Side-chain swaps in a nanobody designed against an Actinoplanes STAS domain-containing protein

Target sequence: MQHHQEELTISAEETGLREVLVRISGELDIRTSSALLGALGTMLADDDVLLLRLDLSDVRFCDHAGLRALHALGEAAGPDRVRIVAAHSSVDTILRLCRIPAFLGHTPPNGDLPGPFGRPRAGVAERSREGT

Starting nanobody (VHH) sequence: EVQLVESGGGVVQPGGSLRLSCAASGFSVSSYAMYWYRQAAGIERELIAAIAVDGTTAYVDSVKGRFTISRDNSENTMYLQMNSLRAEDTGLYYCARREYIISGNHVGKGYIWGQGTLVTVSS

The predicted pose of the binder on its target:
């Protein structure tokens, strides 16, 4: 029996002038995070890439190690260079458990909580602030 | 499998117009930034127009105001409308899309090109 469905798959498409959509599927954890960081870090080092948009809608498993890897990537790249544009409920769950109300431009549904990784909350102004 | 085929080139007088087509297969033109390049004899290919997924366009100064890039998602085709053509627009026109190949932490990148379509502007 193959275990490949427990691994991480990364594909990328240039969607704008210096903008890349990265589709990530599978499991994001300690086993897979170094490959993710390596690939995305290499793309961010390319002068032709200003923004990575991450589609995490097929990340069926994400734990604290996976979340930490994404956090480190965002910190190293800067706040306007990496953005989550879609997320599977597994990602939203770990963000809730870690009390992170917004993460790389993504706000989990049903219960934004302030957390240690969060930036100052723009959401104190209420309504639709997460539309970033 | 992934393929781009340009068409619509031909011979036209200065001041004339042509519409180039770039038919795509193996992917959707709506999902990628797409580009037009041109190559005059003895010169490297130069980017002339680009269109992003969100419809944002960009042009080099030499064609701005005369050329319009667009796409038709239902026909999976990108277009270049060329008006007020000049002799200096003569060349081979290519459409292109970027390709990424990711294996572990290794990332390769390049372009997928069509075969080109010839535009000749002459009196």
């Amino acid at each position: 029996m193959q275990h490949h469905q427990e691994e991480l798959t990364i594909s990328a498409e240039e969607t704008g002038l210096r903008e890349v959509l990265v589709r990530i599927s599978g499991e994001l954890d300690i086993r897979t995070s170094s490959a993710l960081l390596g690939a995305l870090g290499t793309m961010l080092a390319d002068d032709d890439v200003l923004l990575l948009r991450l589609d995490l809608s097929d990340v069926r498993f994400c734990d604290h190690a996976g979340l930490r890897a994404l956090h480190a990537l965002g910190e190293a790249a800067g706040p306007d260079r990496v953005r989550i544009v879609a997320a599977h409920s597994s990602v939203d769950t770990i963000l809730r458990l870690c009390r992170i109300p917004a993460f790389l431009g993504h706000t989990p549904p049903n219960g934004d909580l302030p957390g240690p990784f969060g930036r100052p909350r723009a959401g104190v102004a209420e309504r639709s602030r997460e539309g970033t | 499998e992934v393929q781009l085929v340009e068409s619509g080139g031909g011979v036209v007088q200065p001041g004339g117009s042509l519409r180039l087509s770039c038919a795509a297969s193996g992917f959707s033109v709506s999902s990628y930034a797409m580009y037009w390049y041109r190559q005059a004899a003895g010169i490297e290919r130069e980017l002339i127009a680009a269109i992003a997924v969100d419809g944002t366009t960009a042009y080099v100064d030499s064609v701005k105001g005369r050329f319009t890039i667009s796409r038709d998602n239902s026909e999976n085709t990108m277009y270049l409308q060329m008006n007020s053509l000049r002799a200096e627009d003569t060349g081979l026109y290519y459409c292109a899309r970027r390709e990424y190949i990711i294996s572990g932490n290794h990332v390769g990148k390049g372009y997928i090109w069509g075969q080109g379509t010839l535009v000749t502007v002459s009196s």

The target site comprised a strand running from Ile10 to Gly16, nearby Val20, a helix face from Ala35 to Met43, and a loop bearing Asp46 and Asp48. The binder's CDR1 and CDR2 loops lay against the strand, while CDR3 reached across strand, helix and acidic loop. Residues are numbered sequentially along each chain, not by an antibody scheme. All structures and effects on binding were computational predictions, not measurements. Each trial was compared with the best design up to that point, termed the parent sequence.

1. Against the target, the variant combining Tyr35 to Ile and Ile102 to Val was predicted to perform far worse than the parent sequence. Binder Tyr35 had hydrogen-bonded to target Glu14, and Ile102 had rested against target Ile10, Ser11 and Met43. The swaps removed a hydroxyl-bearing ring and shortened a hydrophobic side chain, but the variant could not be placed reliably, and neither swap could be singled out.

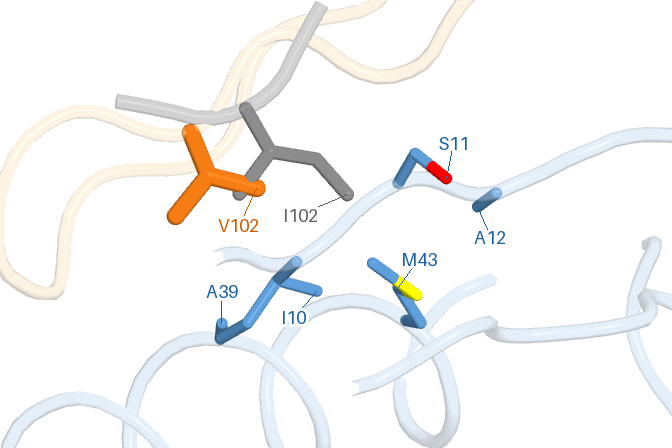
Ile102 to Val, with the old side chain in gray, the new one in orange, and target residues including Ile10, Ser11 and Met43 in blue. Here and below, any dashes link polar atoms that lie close in one sampled model; only those that persist from model to model count as bonds in the text.

2. Introduced into CDR1, Ala33 to Val was a predicted improvement for binding and was carried forward. Valine kept the backbone hydrogen bond to target Glu14 and the packing along Glu14, Thr15 and Gly16, while binder Ala52 and Thr56 gained contact with target Leu17. A modestly larger nonpolar group may have seated the binder more snugly on the strand.

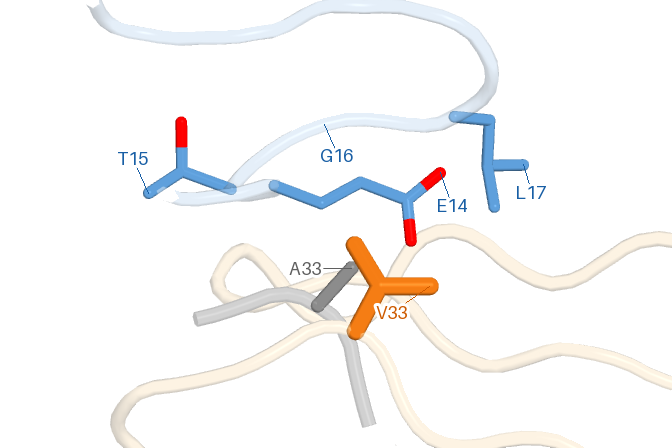
Ala33 to Val beside target Glu14, Thr15, Gly16 and Leu17.

3. Following the swap of Val33 to His, computed binding was sharply reduced. Valine had fitted closely against the target strand, whereas the variant gave no dependable complex. The larger, polar ring was probably hard to accommodate where the two backbones met.

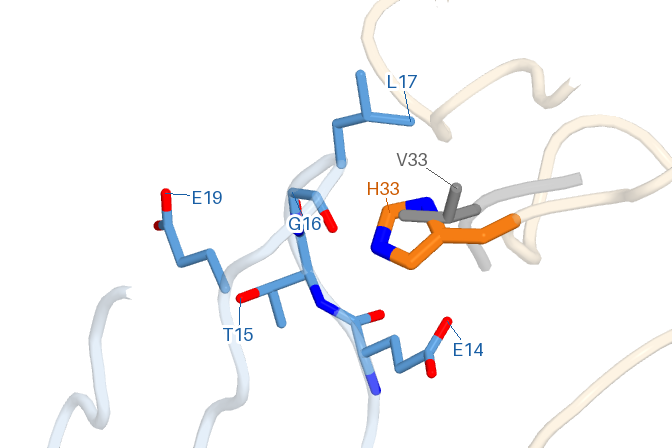
Val33 to His near target Glu14 through Leu17 and Glu19.

4. With Arg98 changed to Tyr, the binder was expected to bind less well. In CDR3, arginine had formed salt bridges with target Glu14 and Asp48; tyrosine only leaned against Glu14. Binder Tyr100 also lost contact with target Met43, and binder Lys109 its salt bridge to target Asp48, suggesting that the rigid ring disturbed the surrounding loop.

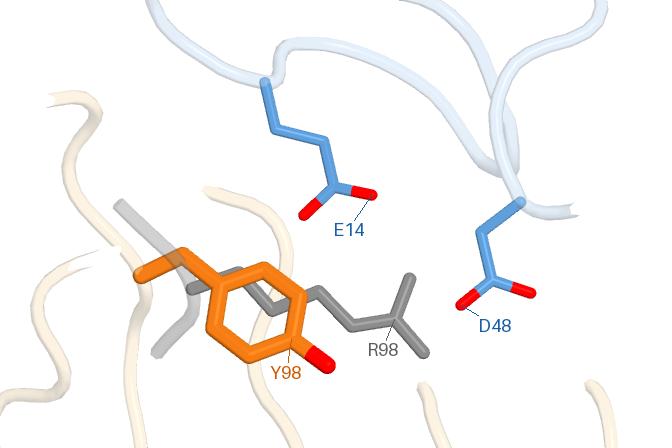
Arg98 to Tyr with target Glu14 and Asp48.

5. The Tyr32 to Lys variant was predicted to perform on par with the parent sequence and was not kept. Tyrosine had only grazed target Glu14, while lysine formed a salt bridge with target Glu13. Binder Val33 lost its backbone hydrogen bond to Glu14, however, which may have offset the favorable charge pair.

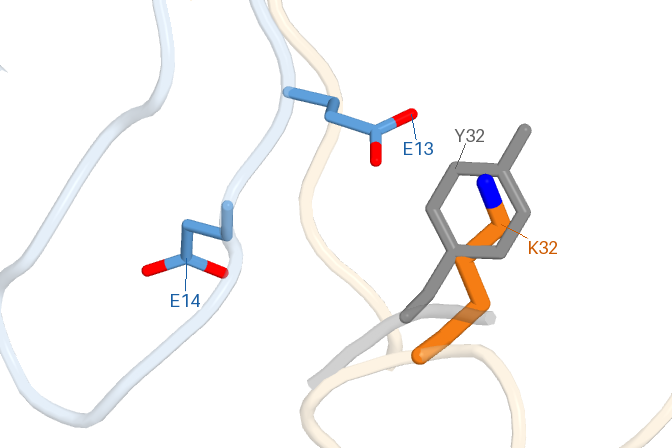
Tyr32 to Lys with target Glu13 and Glu14.

6. Arg98 to Asn was a neutral change for modelled binding, and the parent sequence stood. A hydrogen bond and packing with target Glu14 replaced arginine's salt bridges, and binder Lys109 again lost its pairing with target Asp48. These charge pairs therefore appeared dispensable.

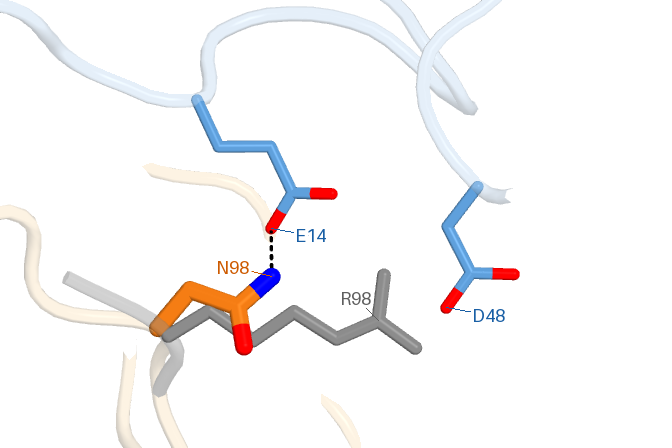
Arg98 to Asn with target Glu14 and Asp48.

7. After Tyr32 was swapped to Asp, predicted binding was reduced. A marginal contact with target Glu14 gave way to a carboxylate close to the negatively charged target Glu13. As with lysine, binder Val33 lost its backbone hydrogen bond, but here repulsion probably added to the loss.

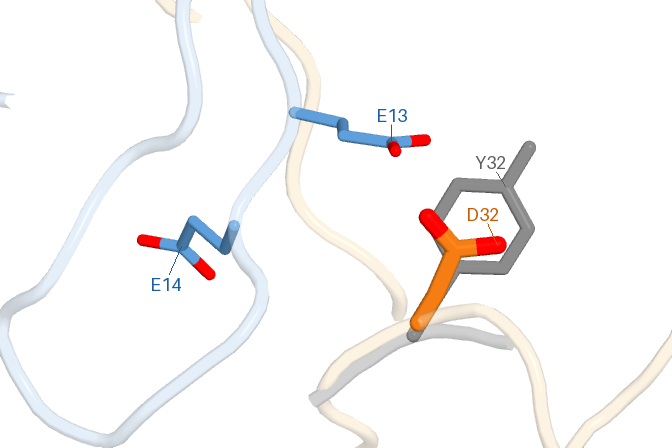
Tyr32 to Asp with target Glu13 and Glu14.

8. With Tyr35 to Phe and Tyr111 to Arg in place, the binder was expected to bind far worse. Binder Tyr35 had packed against and hydrogen-bonded to target Glu14, whereas Tyr111 had scarcely reached target Asp48. No trustworthy binding geometry emerged. Loss of the Tyr35 hydroxyl, shared with trial 1, was a plausible cause, though neither trial isolated it.

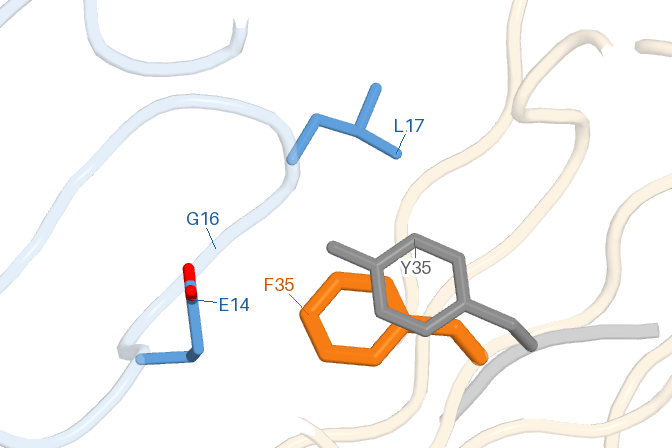
Tyr35 to Phe near target Glu14, Gly16 and Leu17.

9. The variant pairing Arg98 to Gly with Val107 to Ile was computed to perform far worse than the parent sequence. Arginine had bridged target Glu14 and Asp48, and valine had sat against Ala39, Thr42 and Met43 of the target helix. The new contacts were too uncertain to interpret. Glycine might have loosened CDR3, isoleucine might have crowded the helix, or both.

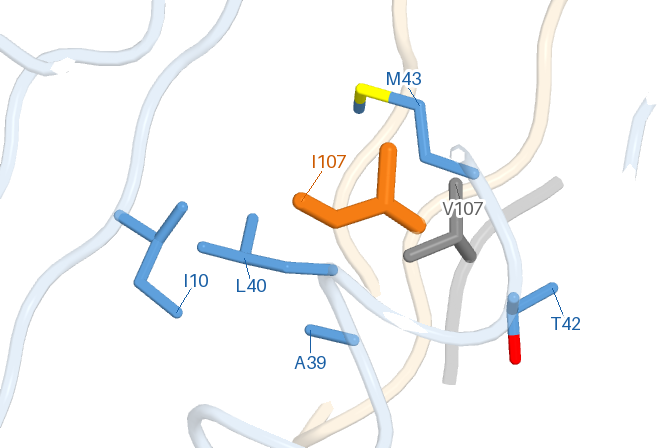
Val107 to Ile near target Ile10, Ala39, Leu40, Thr42 and Met43.

10. Introduced together, Val53 to Ser and Asn105 to Asp improved predicted binding, and both entered the parent sequence. In CDR2, serine kept the backbone pairing with target Thr15 and exchanged valine's packing for a further hydrogen bond to that backbone, a natural partner for a small hydroxyl side chain. Aspartate lay against target Ala35 and Gly38 as asparagine had, and binder Val33 gained contact with target Leu17. The benefit could not be assigned to either swap alone.

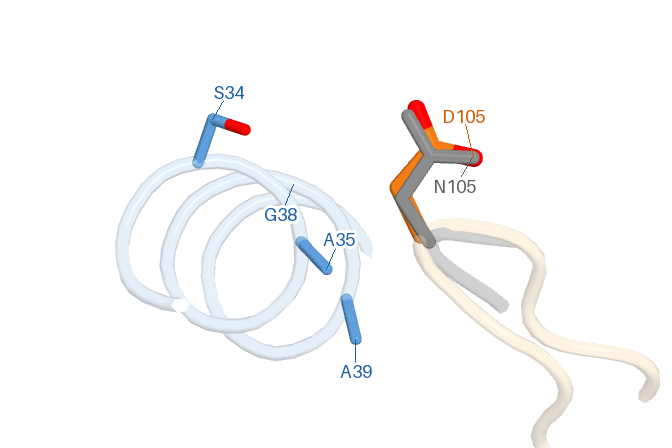
Asn105 to Asp beside target Ser34, Ala35, Gly38 and Ala39.

11. Following Arg98 to Ile, modelled binding was enhanced, and the swap was retained. Isoleucine gave up the salt bridges to target Glu14 and Asp48 and merely brushed Glu14, so the contacts did not explain the gain. A compact, β-branched side chain may have steadied CDR3.

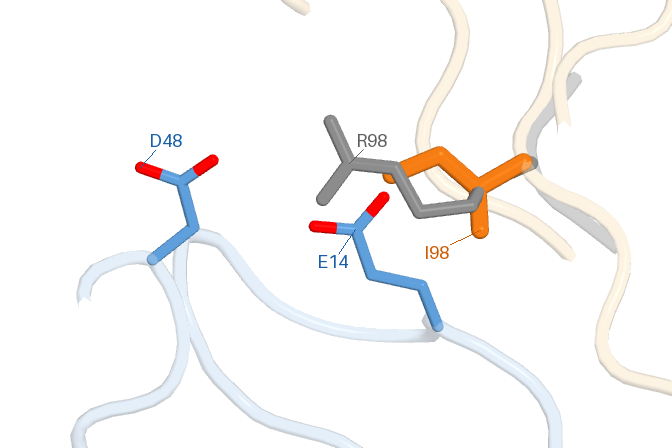
Arg98 to Ile with target Glu14 and Asp48.

12. With Ile98 changed to Thr, the binder was expected to bind about the same, so isoleucine stayed. Threonine turned a glancing contact with target Glu14 into packing and a hydrogen bond. The tie suggested that their shared branched shape mattered more than polarity.

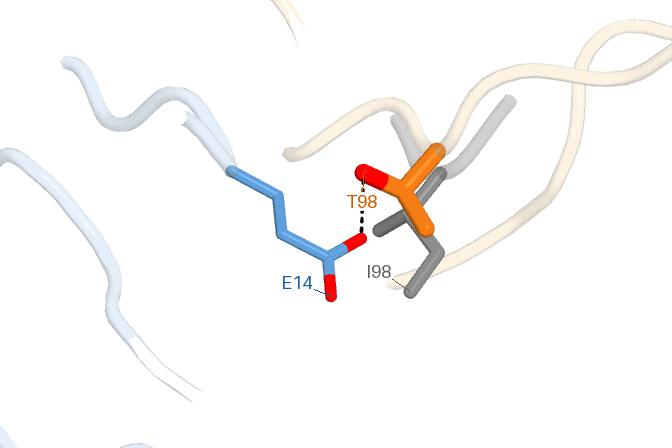
Ile98 to Thr beside target Glu14.

13. Against the target, the Val107 to Ile variant was predicted to perform far worse than the parent sequence. Isoleucine still met target Ala39 and Met43 but lost Thr42, while binder Asp105 left target Gly38 and gained a backbone hydrogen bond to Ala39. The extra carbon apparently shifted the loop on the helix. This swap might also have sufficed to cause the drop in trial 9, although the parent sequence differed.

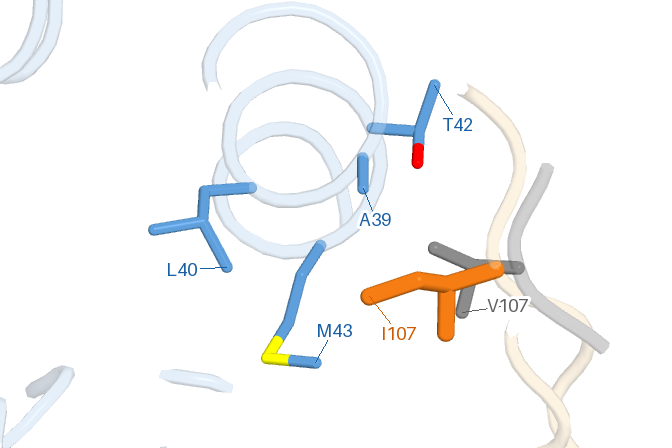
Val107 to Ile with target Ala39, Leu40, Thr42 and Met43.

14. Introduced into CDR3, Tyr100 to Phe was a setback for computed binding. The ring remained against target Ala12 and Val20 but no longer reached Met43, a contact also lost in trial 4. The hydroxyl may have extended or oriented the side chain across this hydrophobic patch.

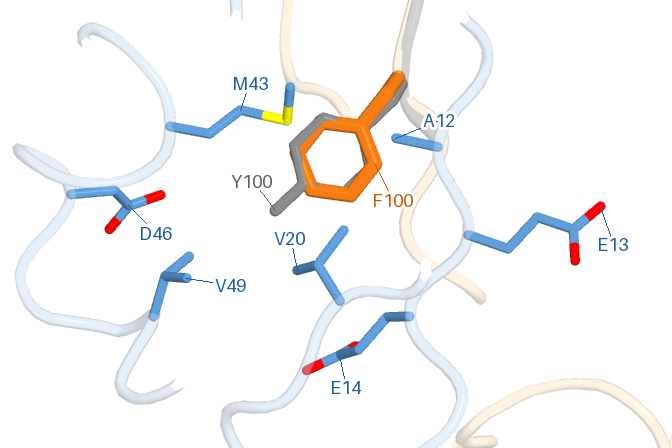
Tyr100 to Phe among target residues including Ala12, Val20, Met43 and Asp46.

15. Following Asp105 to Glu, predicted binding was essentially unaltered, and aspartate was kept. Glutamate preserved the contacts with target Ala35 and Gly38 and added a backbone hydrogen bond to target Ala39. The position seemed to tolerate a longer acid without profiting from it.

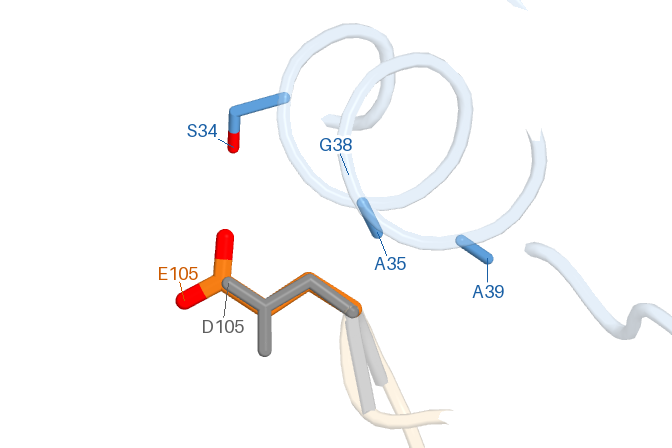
Asp105 to Glu beside target Ser34, Ala35, Gly38 and Ala39.

The best design was that of trial 11, carrying Ala33 to Val, Val53 to Ser, Arg98 to Ile and Asn105 to Asp. It was predicted to bind far better than the starting nanobody, with a confidently modelled interface.

Final sequence: EVQLVESGGGVVQPGGSLRLSCAASGFSVSSYVMYWYRQAAGIERELIAAIASDGTTAYVDSVKGRFTISRDNSENTMYLQMNSLRAEDTGLYYCARIEYIISGDHVGKGYIWGQGTLVTVSS

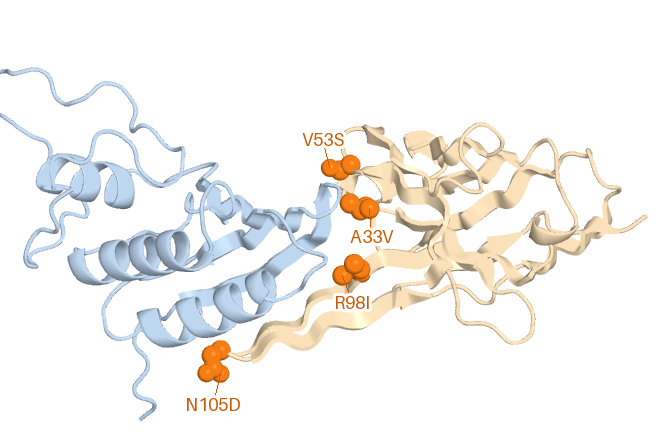
The final complex, with the target in pale blue, the binder in pale orange, and side chains differing from the start as orange spheres.

Overall, the predictions favored close fit to the target's strand and helix over additional charge pairs. Along target Glu14 to Leu17, they favored a small hydrophobic valine at binder position 33 and backbone hydrogen bonds from positions 33 and 53. Binder Tyr35 appeared worth keeping for its bond to target Glu14, though it was never changed alone. Across the hydrophobic surface around target Met43, they favored tyrosine at binder position 100 and valine at 107, with binder Ile102 covering target Ile10 and Ser11.

Binder position 98 did best with β-branched isoleucine or threonine despite the acidic surroundings. Ser53 and Asp105 were favored as a pair, with glutamate equally acceptable at 105, and binder Lys109 retained a salt bridge to target Asp46. The predictions disfavored histidine at 33, tyrosine at 98, phenylalanine at 100, an acid at 32 beside target Glu13, and even the small step up to isoleucine at 107.